An arginine on one of the target's helices was the landmark of this site. Arginine offers a binder both a charged tip to pair with and a long stem to lie against. The target was an HTH iclR-type domain-containing protein from Desulfuromonas, and its partner was an 86-residue helical minibinder. Every structure and binding effect I describe was predicted by computer, not measured at the bench.

Here is the target: MHFDGKDPHSIQAVENTLDVLEALSEAGDEVRLSSLSEKLDMSKASVIRLLTAFEYRGYVERRKESDSYRLGLSAYEMGKKLLSRMSLRP

And here is the starting binder: SDREAVESAISQLRAIGAEYNVDEDLVGDGAALMEYLLRLKQEGTFTVPGSVDLVDDYISHLRKGAPDEAADRISDVFADLIAALA

That arginine was the target's Arg49. The binder's second helix ran past it toward the target's Arg62, on a strand, while its third helix met the target's Ser43, Lys44 and Ala45. Each mutant was made from the best design so far, which I call the baseline.

We began with G28Q, Y36W and R39Q, and the predicted binding call was a large loss. No reliable pose emerged. The binder's Tyr36 had rested against the target's Ile48 and Arg62 and hydrogen-bonded to Arg62 and Asp67. Tryptophan lacks its hydroxyl, and glutamine could not reproduce the binder's salt bridge from Arg39 to the target's Glu55. Either may have mattered.

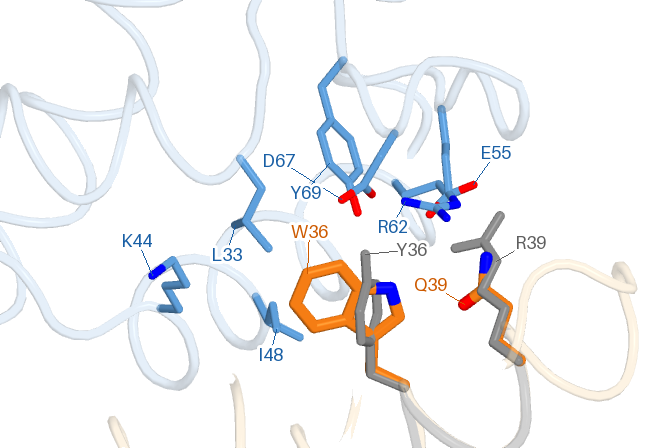
Y36W and R39Q overlaid on the earlier pose near the target's Ile48, Glu55 and Arg62, with old side chains gray, new ones orange and target residues blue. Dashes in these pictures mark polar contacts in a single prediction; the discussion ignores those that don't recur across predictions.

When G28K, D29Y and L54Y entered the baseline, predicted binding declined sharply, and the binder could not be placed with confidence. Its Asp29 had hydrogen-bonded to the target's Ser46 and paired with Arg49. This mutant removed that acid and put a positive charge next door, plausibly a poor welcome for an arginine.

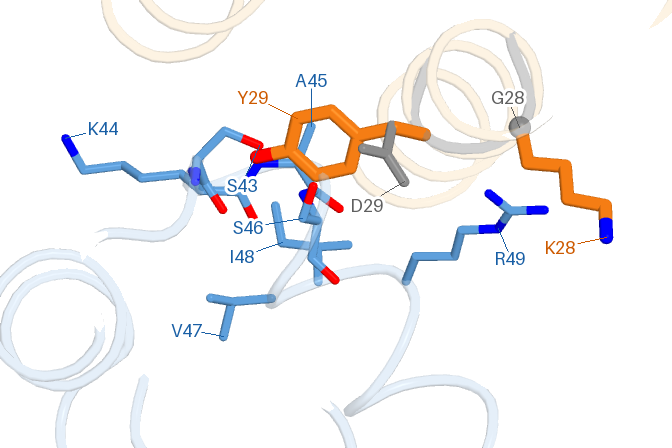
D29Y and G28K overlaid on the earlier pose near the target's Ser46 and Arg49.

Y36V, L40M and E43I probably left the binder holding on far less tightly, with no trustworthy model of the complex. Valine lacked the tyrosine's reach and hydroxyl, and isoleucine could not replace the salt bridge from the binder's Glu43 to the target's Arg62. I suspect that arginine was left short of polar partners.

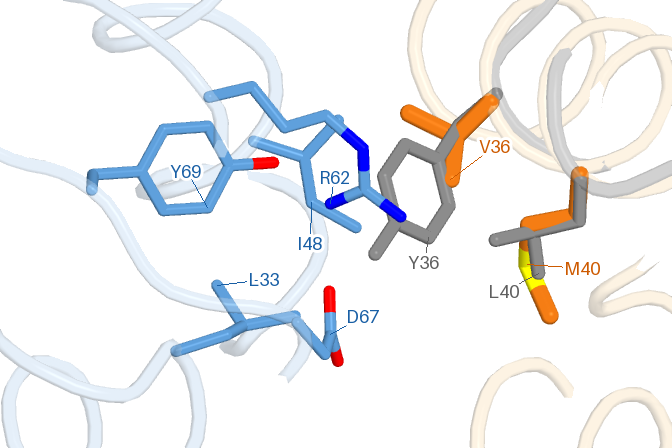
Y36V and L40M overlaid on the earlier pose near the target's Ile48, Arg62 and Asp67.

A32Y, R39W and H61Q were likely very detrimental to binding. The pose became uncertain. The binder's small Ala32 had sat against the target's Arg49, where a ring may not fit, but the mutant also gave up the charge facing the target's Glu55 and altered the residue touching its Ser43.

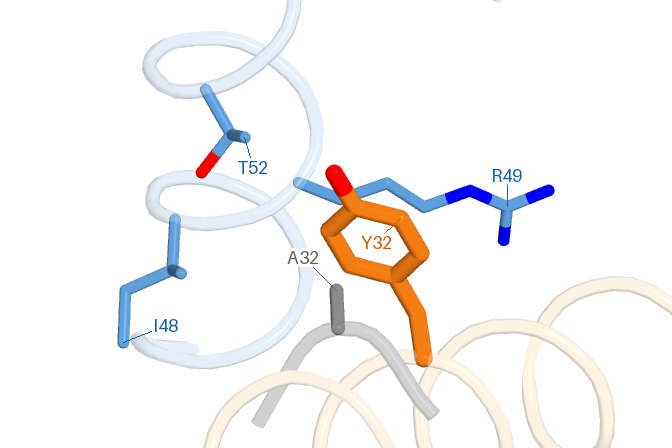
A32Y beside the target's Ile48, Arg49 and Thr52.

Carrying A5D, E24D and G28L, the binder formed a stronger predicted interaction than the baseline did. Its Gly28 had only grazed the target's Arg49, whereas leucine packed against it. The binder's Asp5 and Asp24 made no lasting contact, and its Asp25 traded a backbone hydrogen bond to Arg49 for a salt bridge. Nonpolar cover for the arginine was an attractive explanation, although the leucine was never tested alone. All three replacements went into the baseline.

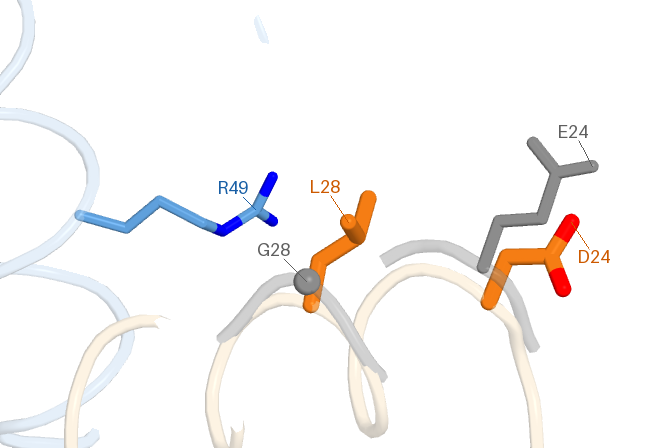
G28L and E24D with the target's Arg49.

For D25N, E43M and L54M, the computed call was a large loss, without a dependable pose. The binder's Asp25 and Glu43 had paired with the target's Arg49 and Arg62, respectively. Neutralizing both probably loosened the second helix at each end of its contact, while methionine changed the shape presented to the target's Lys44.

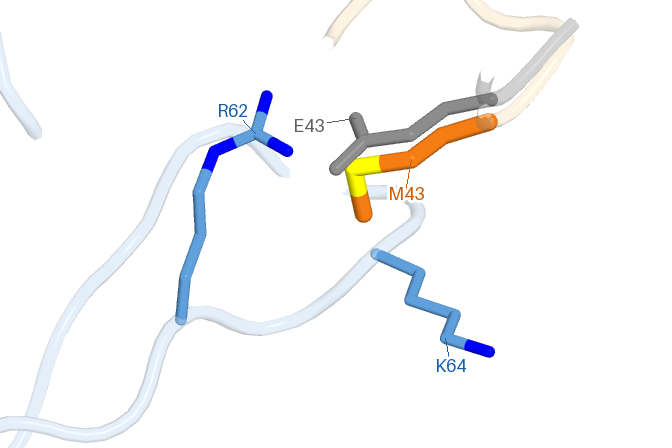
E43M beside the target's Arg62 and Lys64.

With E19K, R39K and E43D introduced, modelled binding fell steeply and no clear docking remained. The replacements at binder positions 39 and 43 kept their charges but shortened the reach toward the target's Glu55 and Arg62. The binder's Glu19 had made no stable contact, though lysine there added positive charge against a basic site. The cause remained open.

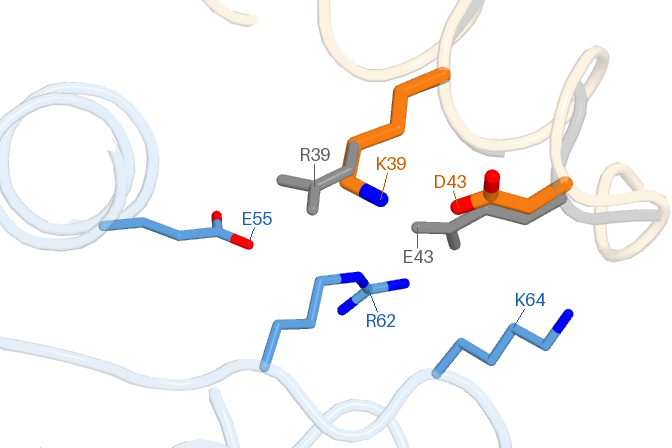
R39K and E43D overlaid on the earlier pose near the target's Glu55, Arg62 and Lys64.

D25E, L28Y and D57Y probably made binding much weaker, and the model settled on no convincing arrangement. The binder's Asp57 had hydrogen-bonded to the backbone of the target's Lys44, a job a bulky tyrosine may do poorly. The other replacements enlarged side chains already touching the target's Arg49.

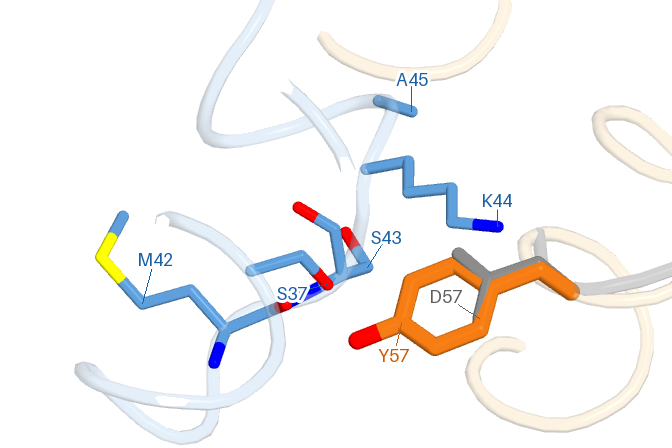
D57Y overlaid on the earlier pose near the target's Ser43, Lys44 and Ala45.

Y36R, E43D and Y58I were expected to harm binding severely. Here the binder's placement was unreliable. Arginine at its position 36 would have brought like charge toward the target's Arg62, and isoleucine removed the ring that had leaned on the target's Ala45.

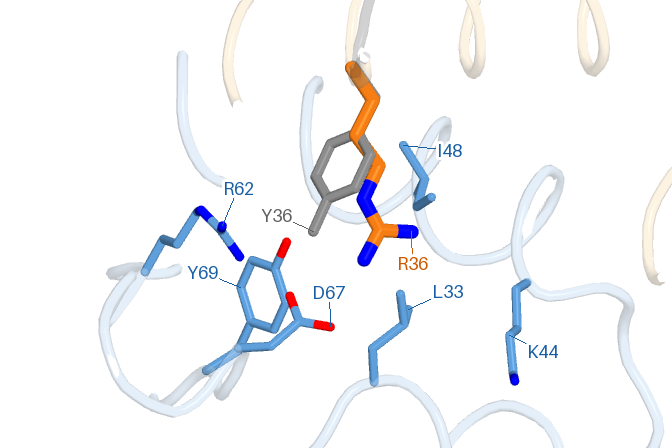
Y36R overlaid on the earlier pose near the target's Ile48, Arg62 and Asp67.

Bearing D29Q, R39K and L54F, the binder had a far weaker predicted interaction, with no credible pose. Glutamine can hydrogen-bond, but it could not preserve the charge pairing between the binder's Asp29 and the target's Arg49. The side chains facing the target's Glu55 and Lys44 changed too, so I could not single it out.

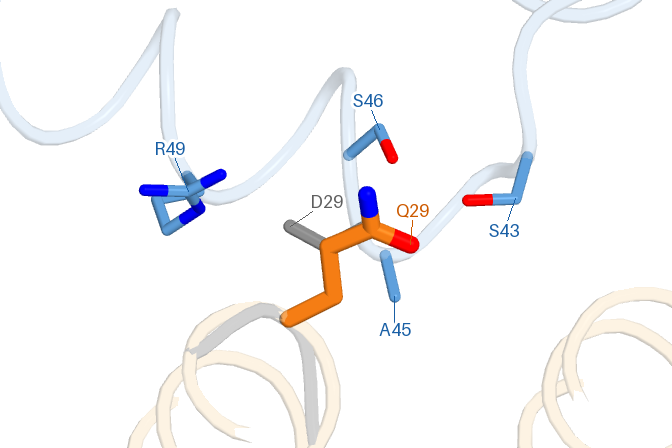
D29Q overlaid on the earlier pose near the target's Ala45, Ser46 and Arg49.

The predicted call for R39E, L40E and E43D was a loss. This time we had contacts to read. The binder's Glu39 paired with the target's Arg62, relieving a like-charge approach but abandoning Glu55. The binder's shorter Asp43 let go of Arg62 and paired with the target's Lys64, while its Glu40 came close to another acid, the target's Asp67. The new pairings apparently did not repay those costs.

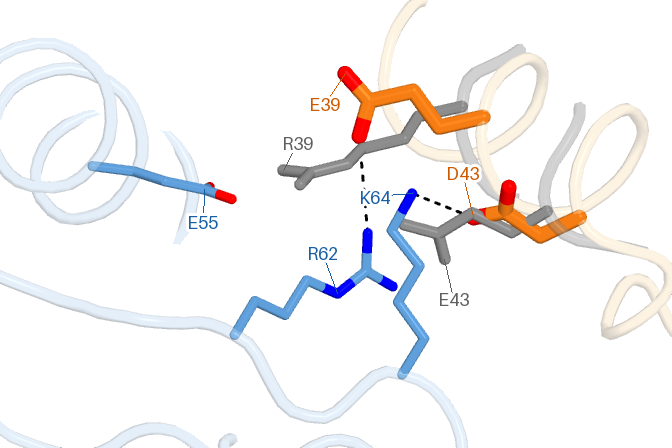
E43D and R39E with the target's Glu55, Arg62 and Lys64.

When L28F, E43Q and Y58R were introduced, computed binding dropped heavily, leaving the pose in doubt. Glutamine kept the length of the binder's Glu43 but lacked its charge for the target's Arg62. Arginine at binder position 58 would also have added positive charge near the target's Lys44, and phenylalanine reshaped the cover over its Arg49.

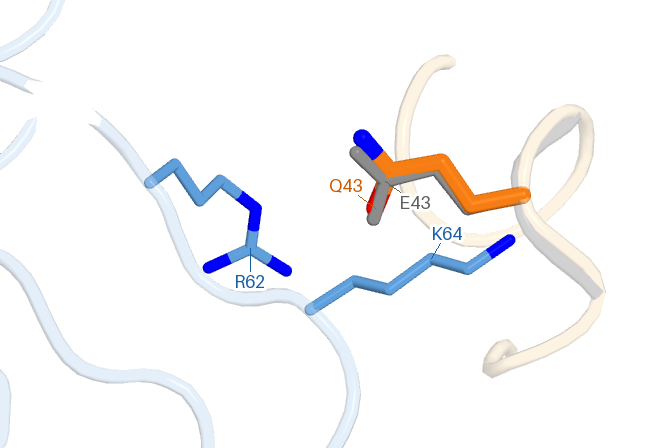
E43Q overlaid on the earlier pose near the target's Arg62 and Lys64.

E4D, P49D and S75N probably left the binder gripping the target more tightly. These positions lay in its first, third and fourth helices, and none touched the target consistently before or after. The contacts did not explain the gain. All three replacements joined the baseline.

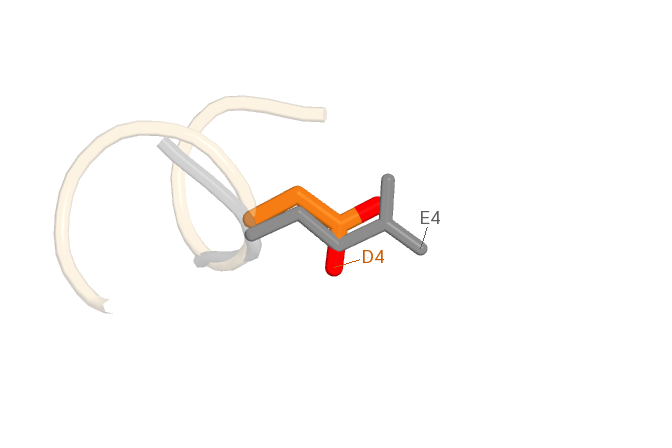
E4D, with no target residue near enough to draw.

E43D, D57Q and H61A were likely to be strongly detrimental to binding, and yielded no secure pose. The binder's Asp57 and His61 had met the target's Lys44 and Ser43. Since E43D had appeared in a mutant that still docked, I suspected these third-helix changes, although its neighbors had been different then.

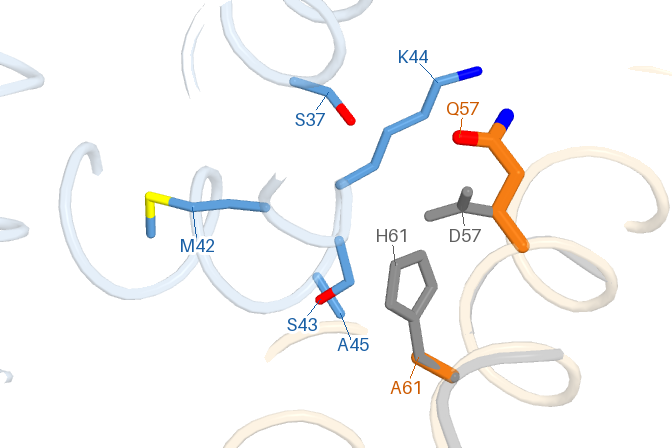
D57Q and H61A overlaid on the earlier pose near the target's Ser43 and Lys44.

Carrying D5A, A31I and V52E, the binder roughly matched the baseline in predicted binding. None of these positions engaged the target steadily in either form. Reverting position 5 hinted that its aspartate had contributed little, unless the other replacements compensated. The baseline stayed as it was.

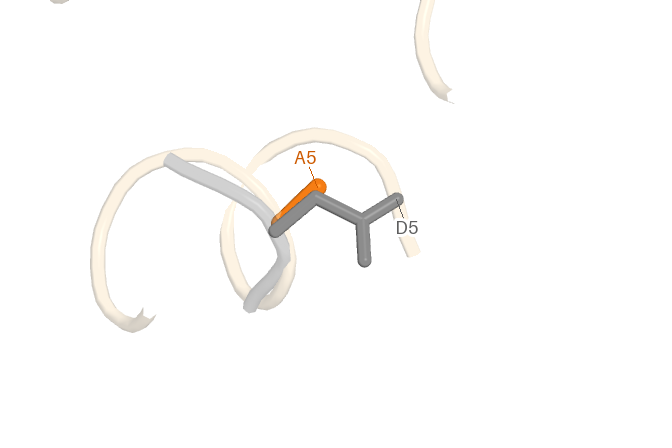
D5A, with no target residue close enough to show.

For D29V, L33Y and L40E, the modelled call was a large loss, with no well-defined complex. Valine offered neither the hydrogen bond to the target's Ser46 nor the charge for its Arg49. The binder's Leu33 had just brushed the target's Ala45 and Ile48, where tyrosine may have been too big.

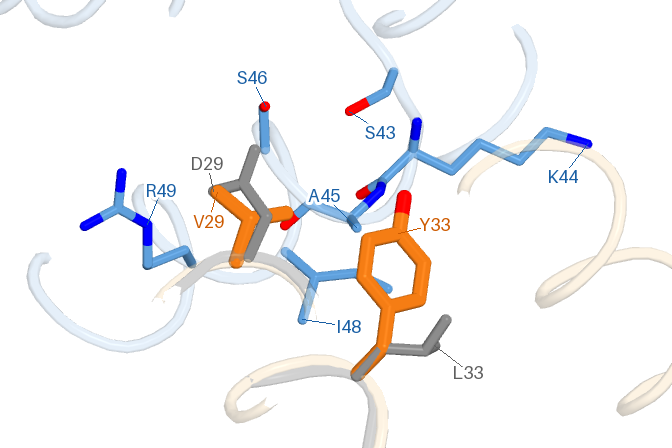
D29V and L33Y overlaid on the earlier pose near the target's Ala45, Ser46, Ile48 and Arg49.

Once D29T, Y36D and L40D were introduced, predicted binding declined greatly, and the binder's position was unresolved. Threonine lacked the charge for the target's Arg49, and the ring against its Ile48 was gone. Both new acids might also have been repelled by the target's Asp67.

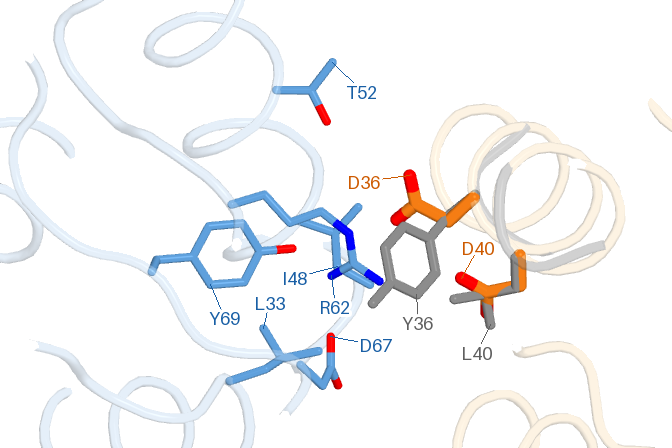
Y36D and L40D overlaid on the earlier pose near the target's Ile48, Arg62 and Asp67.

The best design therefore carried E4D, A5D, E24D, G28L, P49D and S75N. It was predicted to bind far better than the starting design, with a confidently modelled interface.

Here is its sequence: SDRDDVESAISQLRAIGAEYNVDDDLVLDGAALMEYLLRLKQEGTFTVDGSVDLVDDYISHLRKGAPDEAADRINDVFADLIAALA

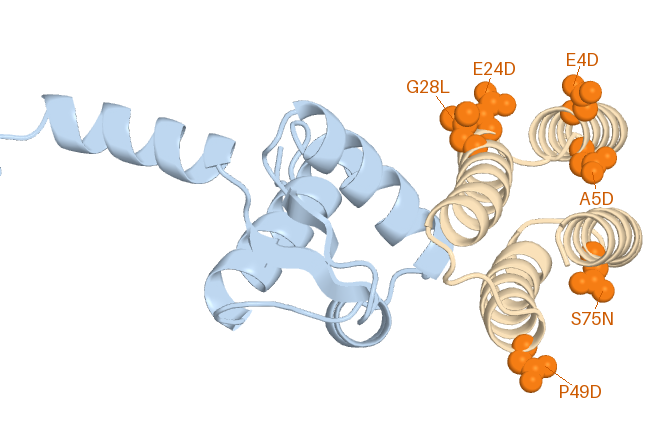
The whole final complex, with the target pale blue, the binder pale orange and side chains that differ from the start as orange spheres.

So what did this target want? Around its Arg49, the predictions favored binder aspartates at 25 and 29, the latter also bonding to the target's Ser46, with leucine at 28 and a small alanine at 32 for packing. Farther along, they favored the binder's Tyr36 against the target's Ile48, Arg62 and Asp67, its Arg39 opposite Glu55, and its Glu43 long enough to reach Arg62. On the third helix, they favored keeping Leu54 and Asp57 against the target's Lys44, Tyr58 against its Ala45, and His61 against its Ser43.

They argued against neutralizing the interface acids, shortening the charged side chains, crowding close contacts with rings, or placing an acid near the target's Asp67. Because the replacements always came in groups, these were inferences about the site, and no single position was proved essential.